Scientist: The target is the polymerase nucleotidyl transferase domain-containing protein from Anaerolineae.

Target sequence: MRPHDACTTQTGLRVQSAGEKEANWMRTIDTFLNQIRLWAAQEPEPTPVLLVGSYARGQARADSDVDLVIITATPQHYLEDESWLHAFGMVQSVQLEDWGMVQSQRVFYADMEVEFGITTPAWAHIDPVDAGTARVVRDGAQIIHDPAGMLARLLNTVNDQRTAT

Starting minibinder sequence: MSVVEEHEELIRRDFYEMYEENGLDPKLADEQYERFLREFEEYYQKFSPLEMRVGISPEQMVQEFLLYFIKQLKKEQQ

A model of the two together, with the target as the first chain:
Amino acid sequence: MRPHDACTTQTGLRVQSAGEKEANWMRTIDTFLNQIRLWAAQEPEPTPVLLVGSYARGQARADSDVDLVIITATPQHYLEDESWLHAFGMVQSVQLEDWGMVQSQRVFYADMEVEFGITTPAWAHIDPVDAGTARVVRDGAQIIHDPAGMLARLLNTVNDQRTAT
Amino acid sequence: MSVVEEHEELIRRDFYEMYEENGLDPKLADEQYERFLREFEEYYQKFSPLEMRVGISPEQMVQEFLLYFIKQLKKEQQ
């Protein structure tokens, strides 16, 4: 994505102000999610990614954080070395949160706040689906990357179980 | 040749404009510009391979770091 110099492409006659430079640099959610897809597709092990929360429900505000669940066989690879977070821009700070099955890294970038929920395939197991996982999915979820169909099976199972109760 | 050297005039203009618009101390501007260049070069050498994997351009990296750097200066000068 190349969000720079919008004023320059118009005429080349106007110097951008600080506010215009900040707005021109701001990523859209679609641009960010594409960066996530590119990153996940290049990881050496399968790395399913699910978008959850207000963005998945279509109810996000301009100041809403982006909530992701990232499934990995090697969560310590991502939790113990935070350098990978810089793939998505300059990291201003990281807050760690422990949610049991999910270990969250809340990251503040210059233009957005992202919660990276790191977990293992057990989070997405079926028969039975974990109750917490089911609630997250029912509240709104969008598949970002699903190289082996794990997330599709989870979402389908949760929808089927909803009608049984 | 570094990203700074390839885009020097634009980077200098953007830095001083943002520096002034954010009310930072004009007596420190040149000193902070030299610091900005040095710190950005270090950041770029370390992280550009990761950011380029997802299509973040060098120009975007400069703009992102400039925003971060100005925010840090506001904290330091307050």
């Amino acid at each position: 994505m190349r969000p720079h110099d919008a004023c320059t492409t118009q005429t080349g006659l106007r110097v951008q102000s600080a506010g215009e430079k900040e707005a021109n640099w701001m990523r859209t959610i679609d641009t960010f999610l594409n960066q996530i897809r590119l990153w996940a597709a290049q990881e050496p092990e399968p790395t399913p990614v699910l978008l959850v929360g207000s963005y998945a429900r279509g109810q996000a505000r301009a100041d809403s954080d982006v909530d992701l669940v990232i499934i990995t066989a090697t969560p310590q690879h991502y939790l113990e070395d935070e350098s990978w977070l810089h793939a998505f821009g300059m990291v201003q700070s990281v807050q760690l949160e422990d949610w049991g099955m999910v270990q969250s890294q809340r990251v503040f970038y210059a233009d957005m706040e992202v919660e990276f929920g790191i977990t293992t395939p057990a989070w997405a197991h079926i028969d039975p689906v974990d109750a917490g996982t089911a609630r997250v999915v029912r509240d709104g979820a969008q598949i970002i990357h699903d190289p082996a169909g794990m997330l599709a099976r989870l979402l389908n199972t949760v929808n089927d179980q909803r009608t049984a109760t | 040749m570094s990203v700074v050297e390839e885009h020097e005039e634009l980077i200098r203009r953007d830095f001083y404009e943002m520096y002034e618009e954010n009310g930072l101390d004009p007596k420190l501007a040149d000193e902070q510009y030299e610091r900005f260049l040095r710190e950005f070069e270090e950041y770029y050498q370390k992280f550009s391979p990761l950011e380029m994997r997802v299509g973040i351009s060098p120009e975007q990296m400069v703009q992102e770091f400039l925003l971060y750097f100005i925010k840090q200066l506001k904290k330091e000068q307050q």

Colleague: All structures and binding effects here are predicted from computed models, not measured.

Scientist: Should the binder edits D14E/V54K go into the affinity-maturation round?

Colleague: No, they are predicted to undermine binding severely. In the starting design, D14 on helix 1 forms a salt bridge with the target's K21, and V54 on helix 2 rests against the target's Q35 and W39. The edited binder has no reliable placement. A charged lysine may suit that tryptophan surface poorly, but the two effects can't be separated. The starting design remains the incumbent, the best so far.

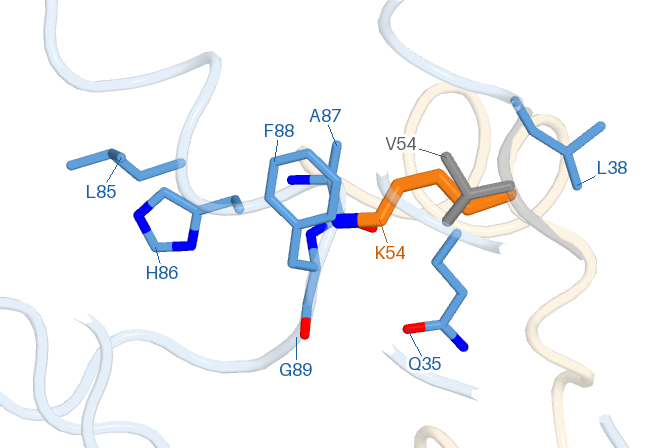
V54K laid onto the earlier design's pose near target Q35, L38 and A87, with the old side chain gray, the new one orange and target residues blue. Each close-up shows one of several predicted models, with close polar atoms joined by dashes; only those that persist from model to model count as bonds in the text.

Scientist: Would Y43N strengthen the binder's grip?

Colleague: No, the predicted grip is far weaker, so tyrosine stays. Y43, on helix 2, lies against the target's M90 and hydrogen-bonds to its backbone. With asparagine, no convincing complex emerges. It can form hydrogen bonds too, but probably lacks the reach and packing surface of the ring.

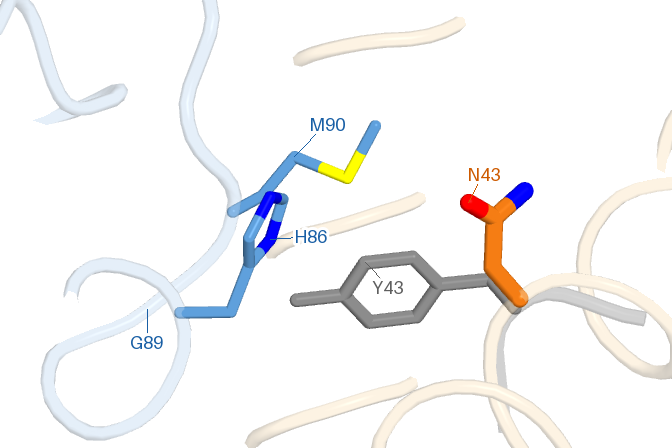
Y43N laid onto the earlier design's pose, beside target H86, G89 and M90.

Scientist: The Q63K design and the incumbent bind about equally. True or false?

Colleague: True, as modelled. On helix 3, glutamine and lysine both lean on the target's W25, plausibly through their methylene groups. The binder's E64 gains a salt bridge to target R27 but leaves W25, and the binder's D14 stops packing against target K21. With no net advantage, the edit isn't kept.

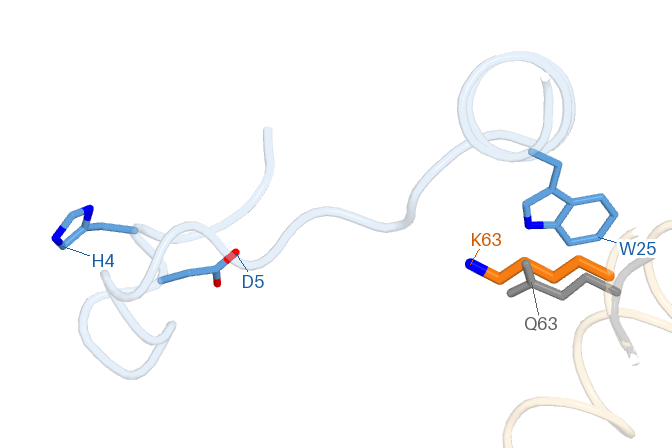
Q63K with target H4, D5 and W25.

Scientist: True or false: E51Y changes binding very little.

Colleague: False; predicted binding deteriorates, and the edit is dropped. E51, on helix 2, sits against the target's A87 and G89, whereas the tyrosine design can't be placed with confidence. Those small target residues leave the backbone close at hand, so a bulky ring may be hard to fit.

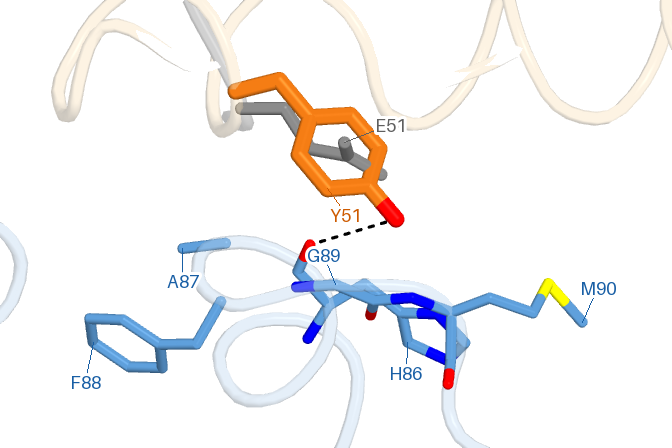
E51Y beside the target stretch from H86 to M90.

Scientist: If V54G were the only difference from the incumbent, would binding remain the same?

Colleague: No, it would be expected to decrease. Valine packs against the target's Q35 and W39, while glycine only grazes Q35 and A87. The binder's L50 and E51 also lose their contact with A87, and its Y43 trades the hydrogen bond to target M90 for one to H86. Removing the side chain probably leaves a gap and may loosen the helix. Valine stays.

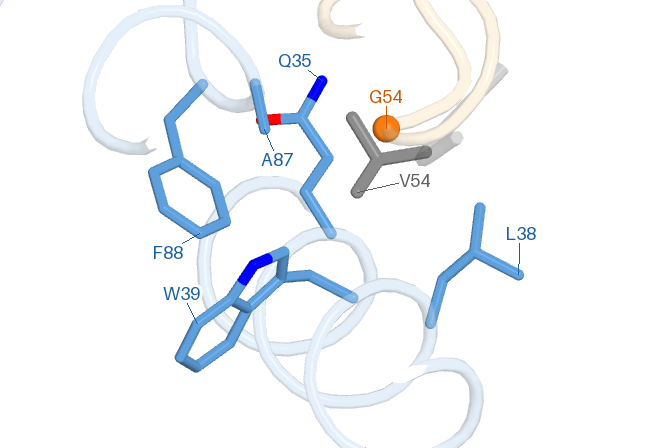
V54G with target Q35, W39 and A87.

Scientist: After E17V/F47E, does binding go down?

Colleague: Yes, the prediction falls sharply, and neither edit is kept. E17 on helix 1 makes a salt bridge with target K21, and F47 on helix 2 meets target H86. The pair removes a charge partner and an aromatic contact together, leaving no trustworthy binding arrangement. Either edit, or both, could be responsible.

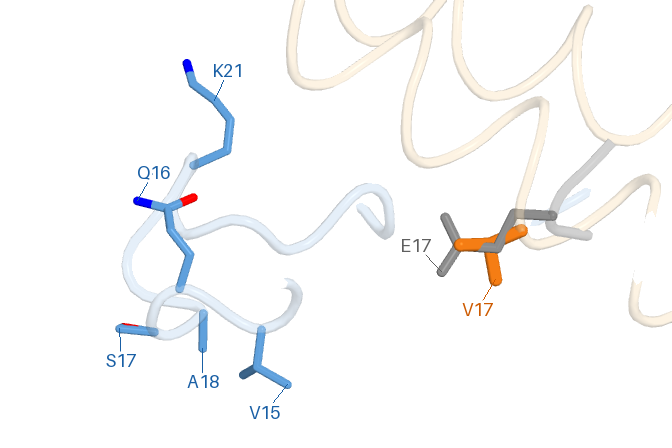
E17V near target S17, A18 and K21.

Scientist: Should F47Y/I56M go into affinity maturation?

Colleague: Yes, it is predicted to boost binding and becomes the incumbent. Tyrosine keeps the contact with target H86, and methionine, in the loop after helix 2, keeps the one with target F88. The binder shifts, bringing its D14 and M18 against target W25, and M18 against target E22 too. Meanwhile its E51 leaves target G89, and its E64 loses target W25 and a hydrogen bond to the M90 backbone. Better packing by helix 1 may explain the gain, though neither edit can be credited alone.

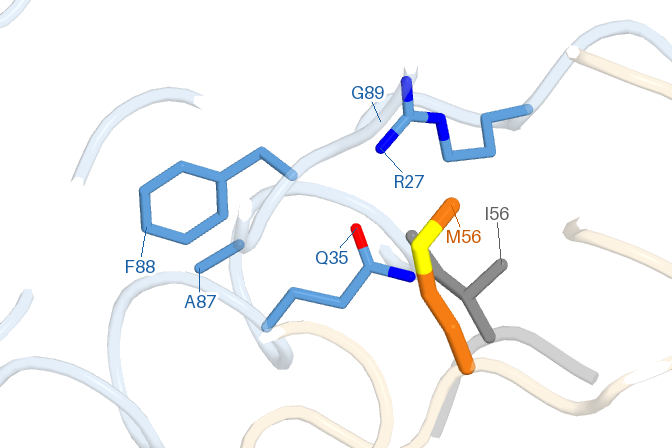
I56M with target R27, Q35 and F88.

Scientist: Would R53Y tighten the hold on the target?

Colleague: No, it weakens the modelled hold, so arginine stays. R53, on helix 2, hydrogen-bonds to target Q42 through both backbone and side chain. Tyrosine still bonds to Q42, packs against it and target W39, and adds a hydrogen bond to target E43, while the binder's L67 comes off target W25. The local contacts look richer, so they don't readily explain the decline.

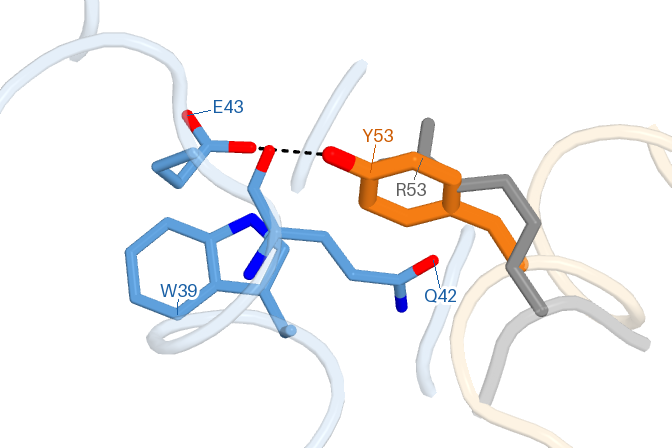
R53Y with target W39, Q42 and E43.

Scientist: Suppose I claim that Y43R binds about as well as the incumbent. True or false?

Colleague: False; it is predicted to bind far worse and is set aside. The incumbent's Y43 hydrogen-bonds to the backbone of target G89 and M90 while packing against M90. Arginine yields no dependable pose. Since both a short and a long polar replacement fare badly, this site seems to need a rigid ring with a well-placed hydroxyl.

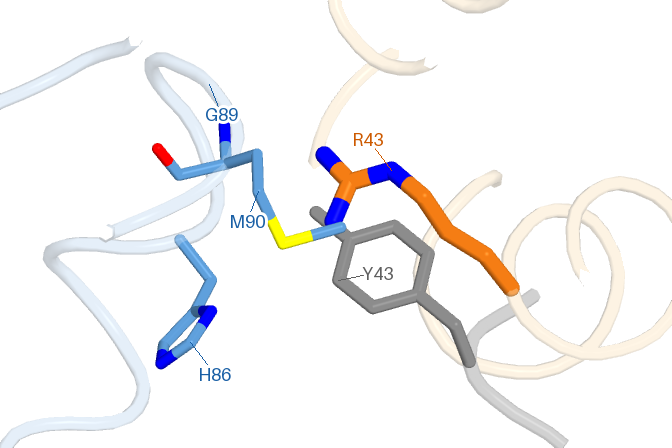
Y43R beside target H86, G89 and M90.

Scientist: True or false: V54Q makes little difference to binding.

Colleague: False; computed binding deteriorates greatly, so valine is retained. Glutamine still touches target W39 and A87, and its backbone hydrogen-bonds to target Q35. But the binder moves: its E51 and E64 recover contacts with the target's G89 and M90, while helix 1 loses its packing against target W25 and E22. Compact, nonpolar valine may set the seating of the whole binder in a way that neither glycine nor a longer polar side chain can.

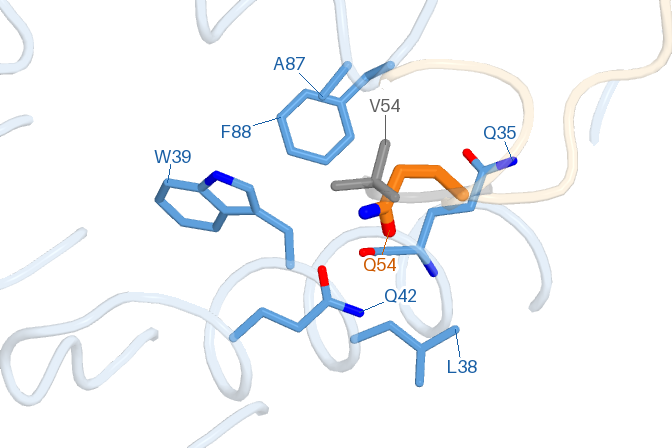
V54Q among target Q35, W39 and A87.

Scientist: With R53H as the only change, would binding stay the same?

Colleague: No, it is expected to drop steeply, and the incumbent stands. Where arginine hydrogen-bonds to target Q42, the histidine design has no well-defined pose to inspect. Together with R53Y, this suggests that arginine's flexible reach or positive charge serves better here than a ring.

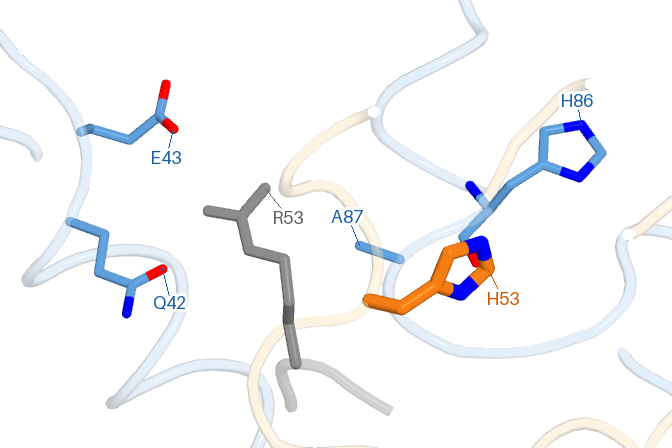
R53H near target Q42, E43 and H86.

Scientist: Does binding fall after Q60S?

Colleague: Yes, it falls in the prediction, so glutamine stays. In the incumbent, Q60 on helix 3 only brushes target Q35, and serine makes no lasting contact. The binder's E64 moves from target R27 and D111 toward G89 and the M90 backbone, giving up a salt bridge but also escaping a like charge. That mixed exchange offers no clear explanation.

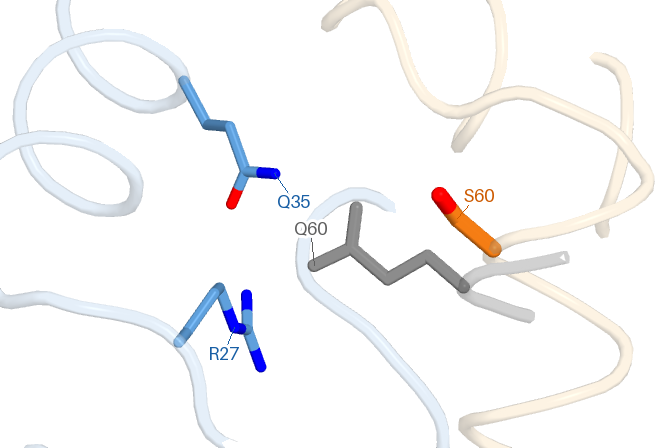
Q60S with target R27 and Q35.

Scientist: Does R13H belong in the affinity-maturation round?

Colleague: No, it is predicted to undermine binding. R13, on helix 1, has no persistent target contact in the incumbent, and histidine just skims target K21. The pose shifts, and the binder's E64 picks up packing against target G89. These contacts don't account for the loss.

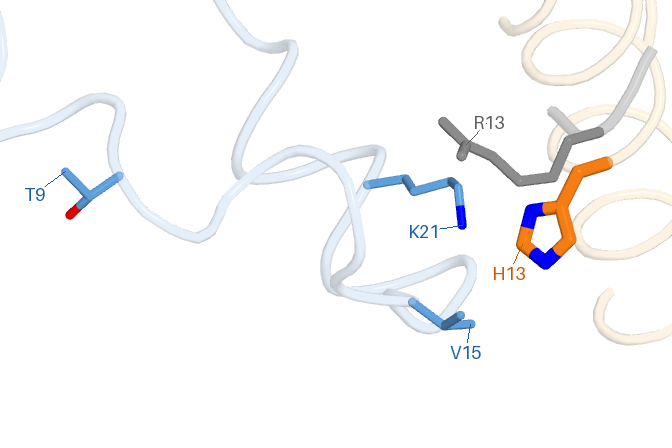
R13H near target T9, V15 and K21.

Scientist: Would Y47D give a stronger grip?

Colleague: No, the expected grip is much weaker, and tyrosine stays. Y47 rests against target H86, but with aspartate the binder finds no credible position. A short, charged group probably can't replace a ring packed against histidine. That also fits the earlier design containing F47E, though it carries a second edit.

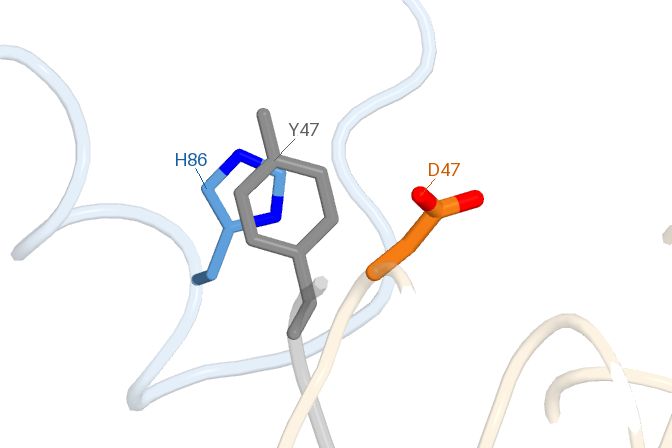
Y47D beside target H86.

Scientist: E51Q and the incumbent bind about equally. True or false?

Colleague: False; E51Q is predicted to bind better and becomes the incumbent. Glutamine preserves the packing against target A87 and adds a hydrogen bond to the backbone of target H86. It is nearly the size of glutamate, unlike the tyrosine tried here, but its amide can donate a hydrogen bond to a backbone carbonyl. That likely helps, even though the binder's R13 now approaches the similarly charged target K21.

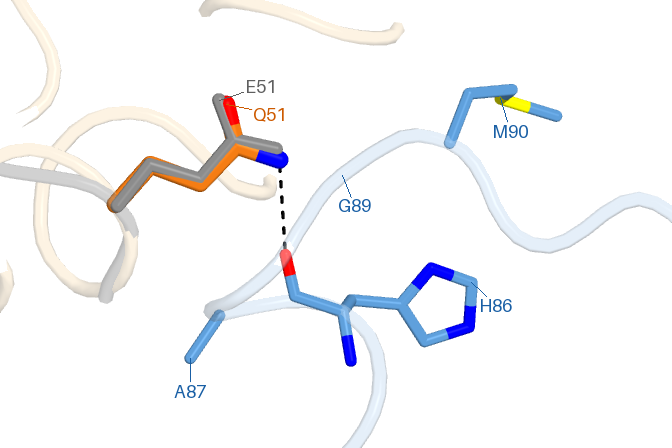
E51Q with target H86, A87 and G89.

Scientist: True or false: compared with the incumbent, D14L changes binding very little.

Colleague: False; modelled binding improves, and the edit is kept. Aspartate forms a salt bridge with target K21 and touches target W25, while leucine keeps only the W25 contact. A nonpolar side chain against the indole ring may be worth more than that charge pair. Elsewhere, the binder's E21 packs against K21, its R13 moves away from that lysine, and its E64 regains the hydrogen bond to the target's M90 backbone, although its Y43 loses the one to target G89.

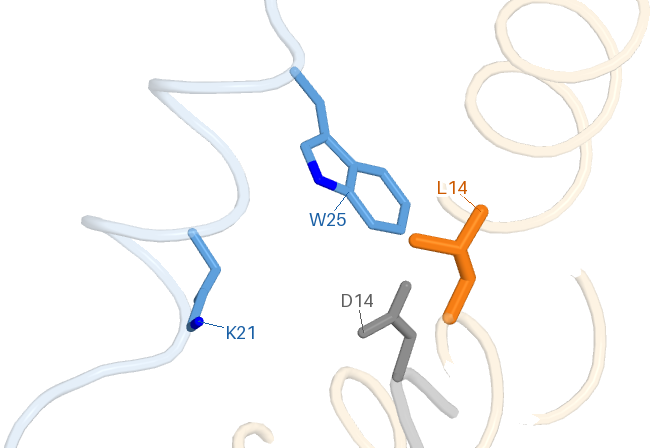
D14L with target K21 and W25.

Scientist: Which design is best overall?

Colleague: The one carrying D14L/F47Y/E51Q/I56M. It is predicted to bind far better than the start, and its interface is modelled with confidence.

Final sequence: MSVVEEHEELIRRLFYEMYEENGLDPKLADEQYERFLREFEEYYQKYSPLQMRVGMSPEQMVQEFLLYFIKQLKKEQQ

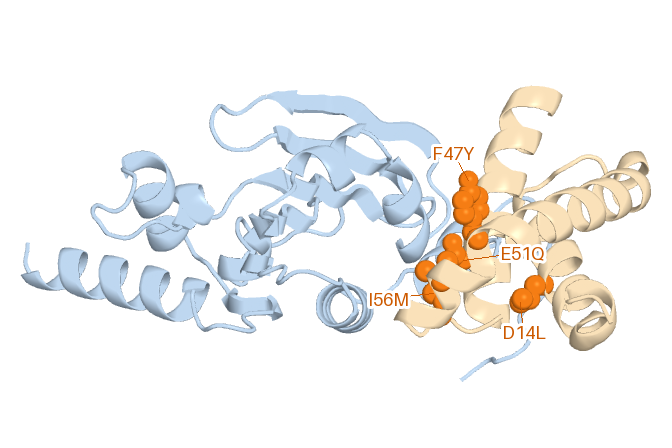
The whole final complex, with the target pale blue, the binder pale orange and the side chains that differ from the start as orange spheres.

Scientist: What does this target want from a binder?

Colleague: Along the target's H86 to M90 stretch, the predictions favor close packing and hydrogen bonds to the backbone. On the binder, that means tyrosine at 43, an aromatic ring at 47 and a neutral amide at 51, with L50, E64, F65 and Y68 making supporting contacts. Toward the target's Q35, W39 and Q42, they favor compact, nonpolar valine at 54 and arginine at 53. Around the target's W25, they favor hydrophobic cover from leucine at 14, alongside the binder's M18, L66 and L67. Position 63 accepts glutamine or lysine, and methionine at 56 is supported only together with Y47.

The predictions argue against asparagine or arginine at 43, an acid at 47, a bulky ring at 51, rings at 53, and glycine or a long polar side chain at 54. They also prefer the binder's R13 to histidine and its Q60 to serine, so a residue with little direct contact isn't necessarily free to change.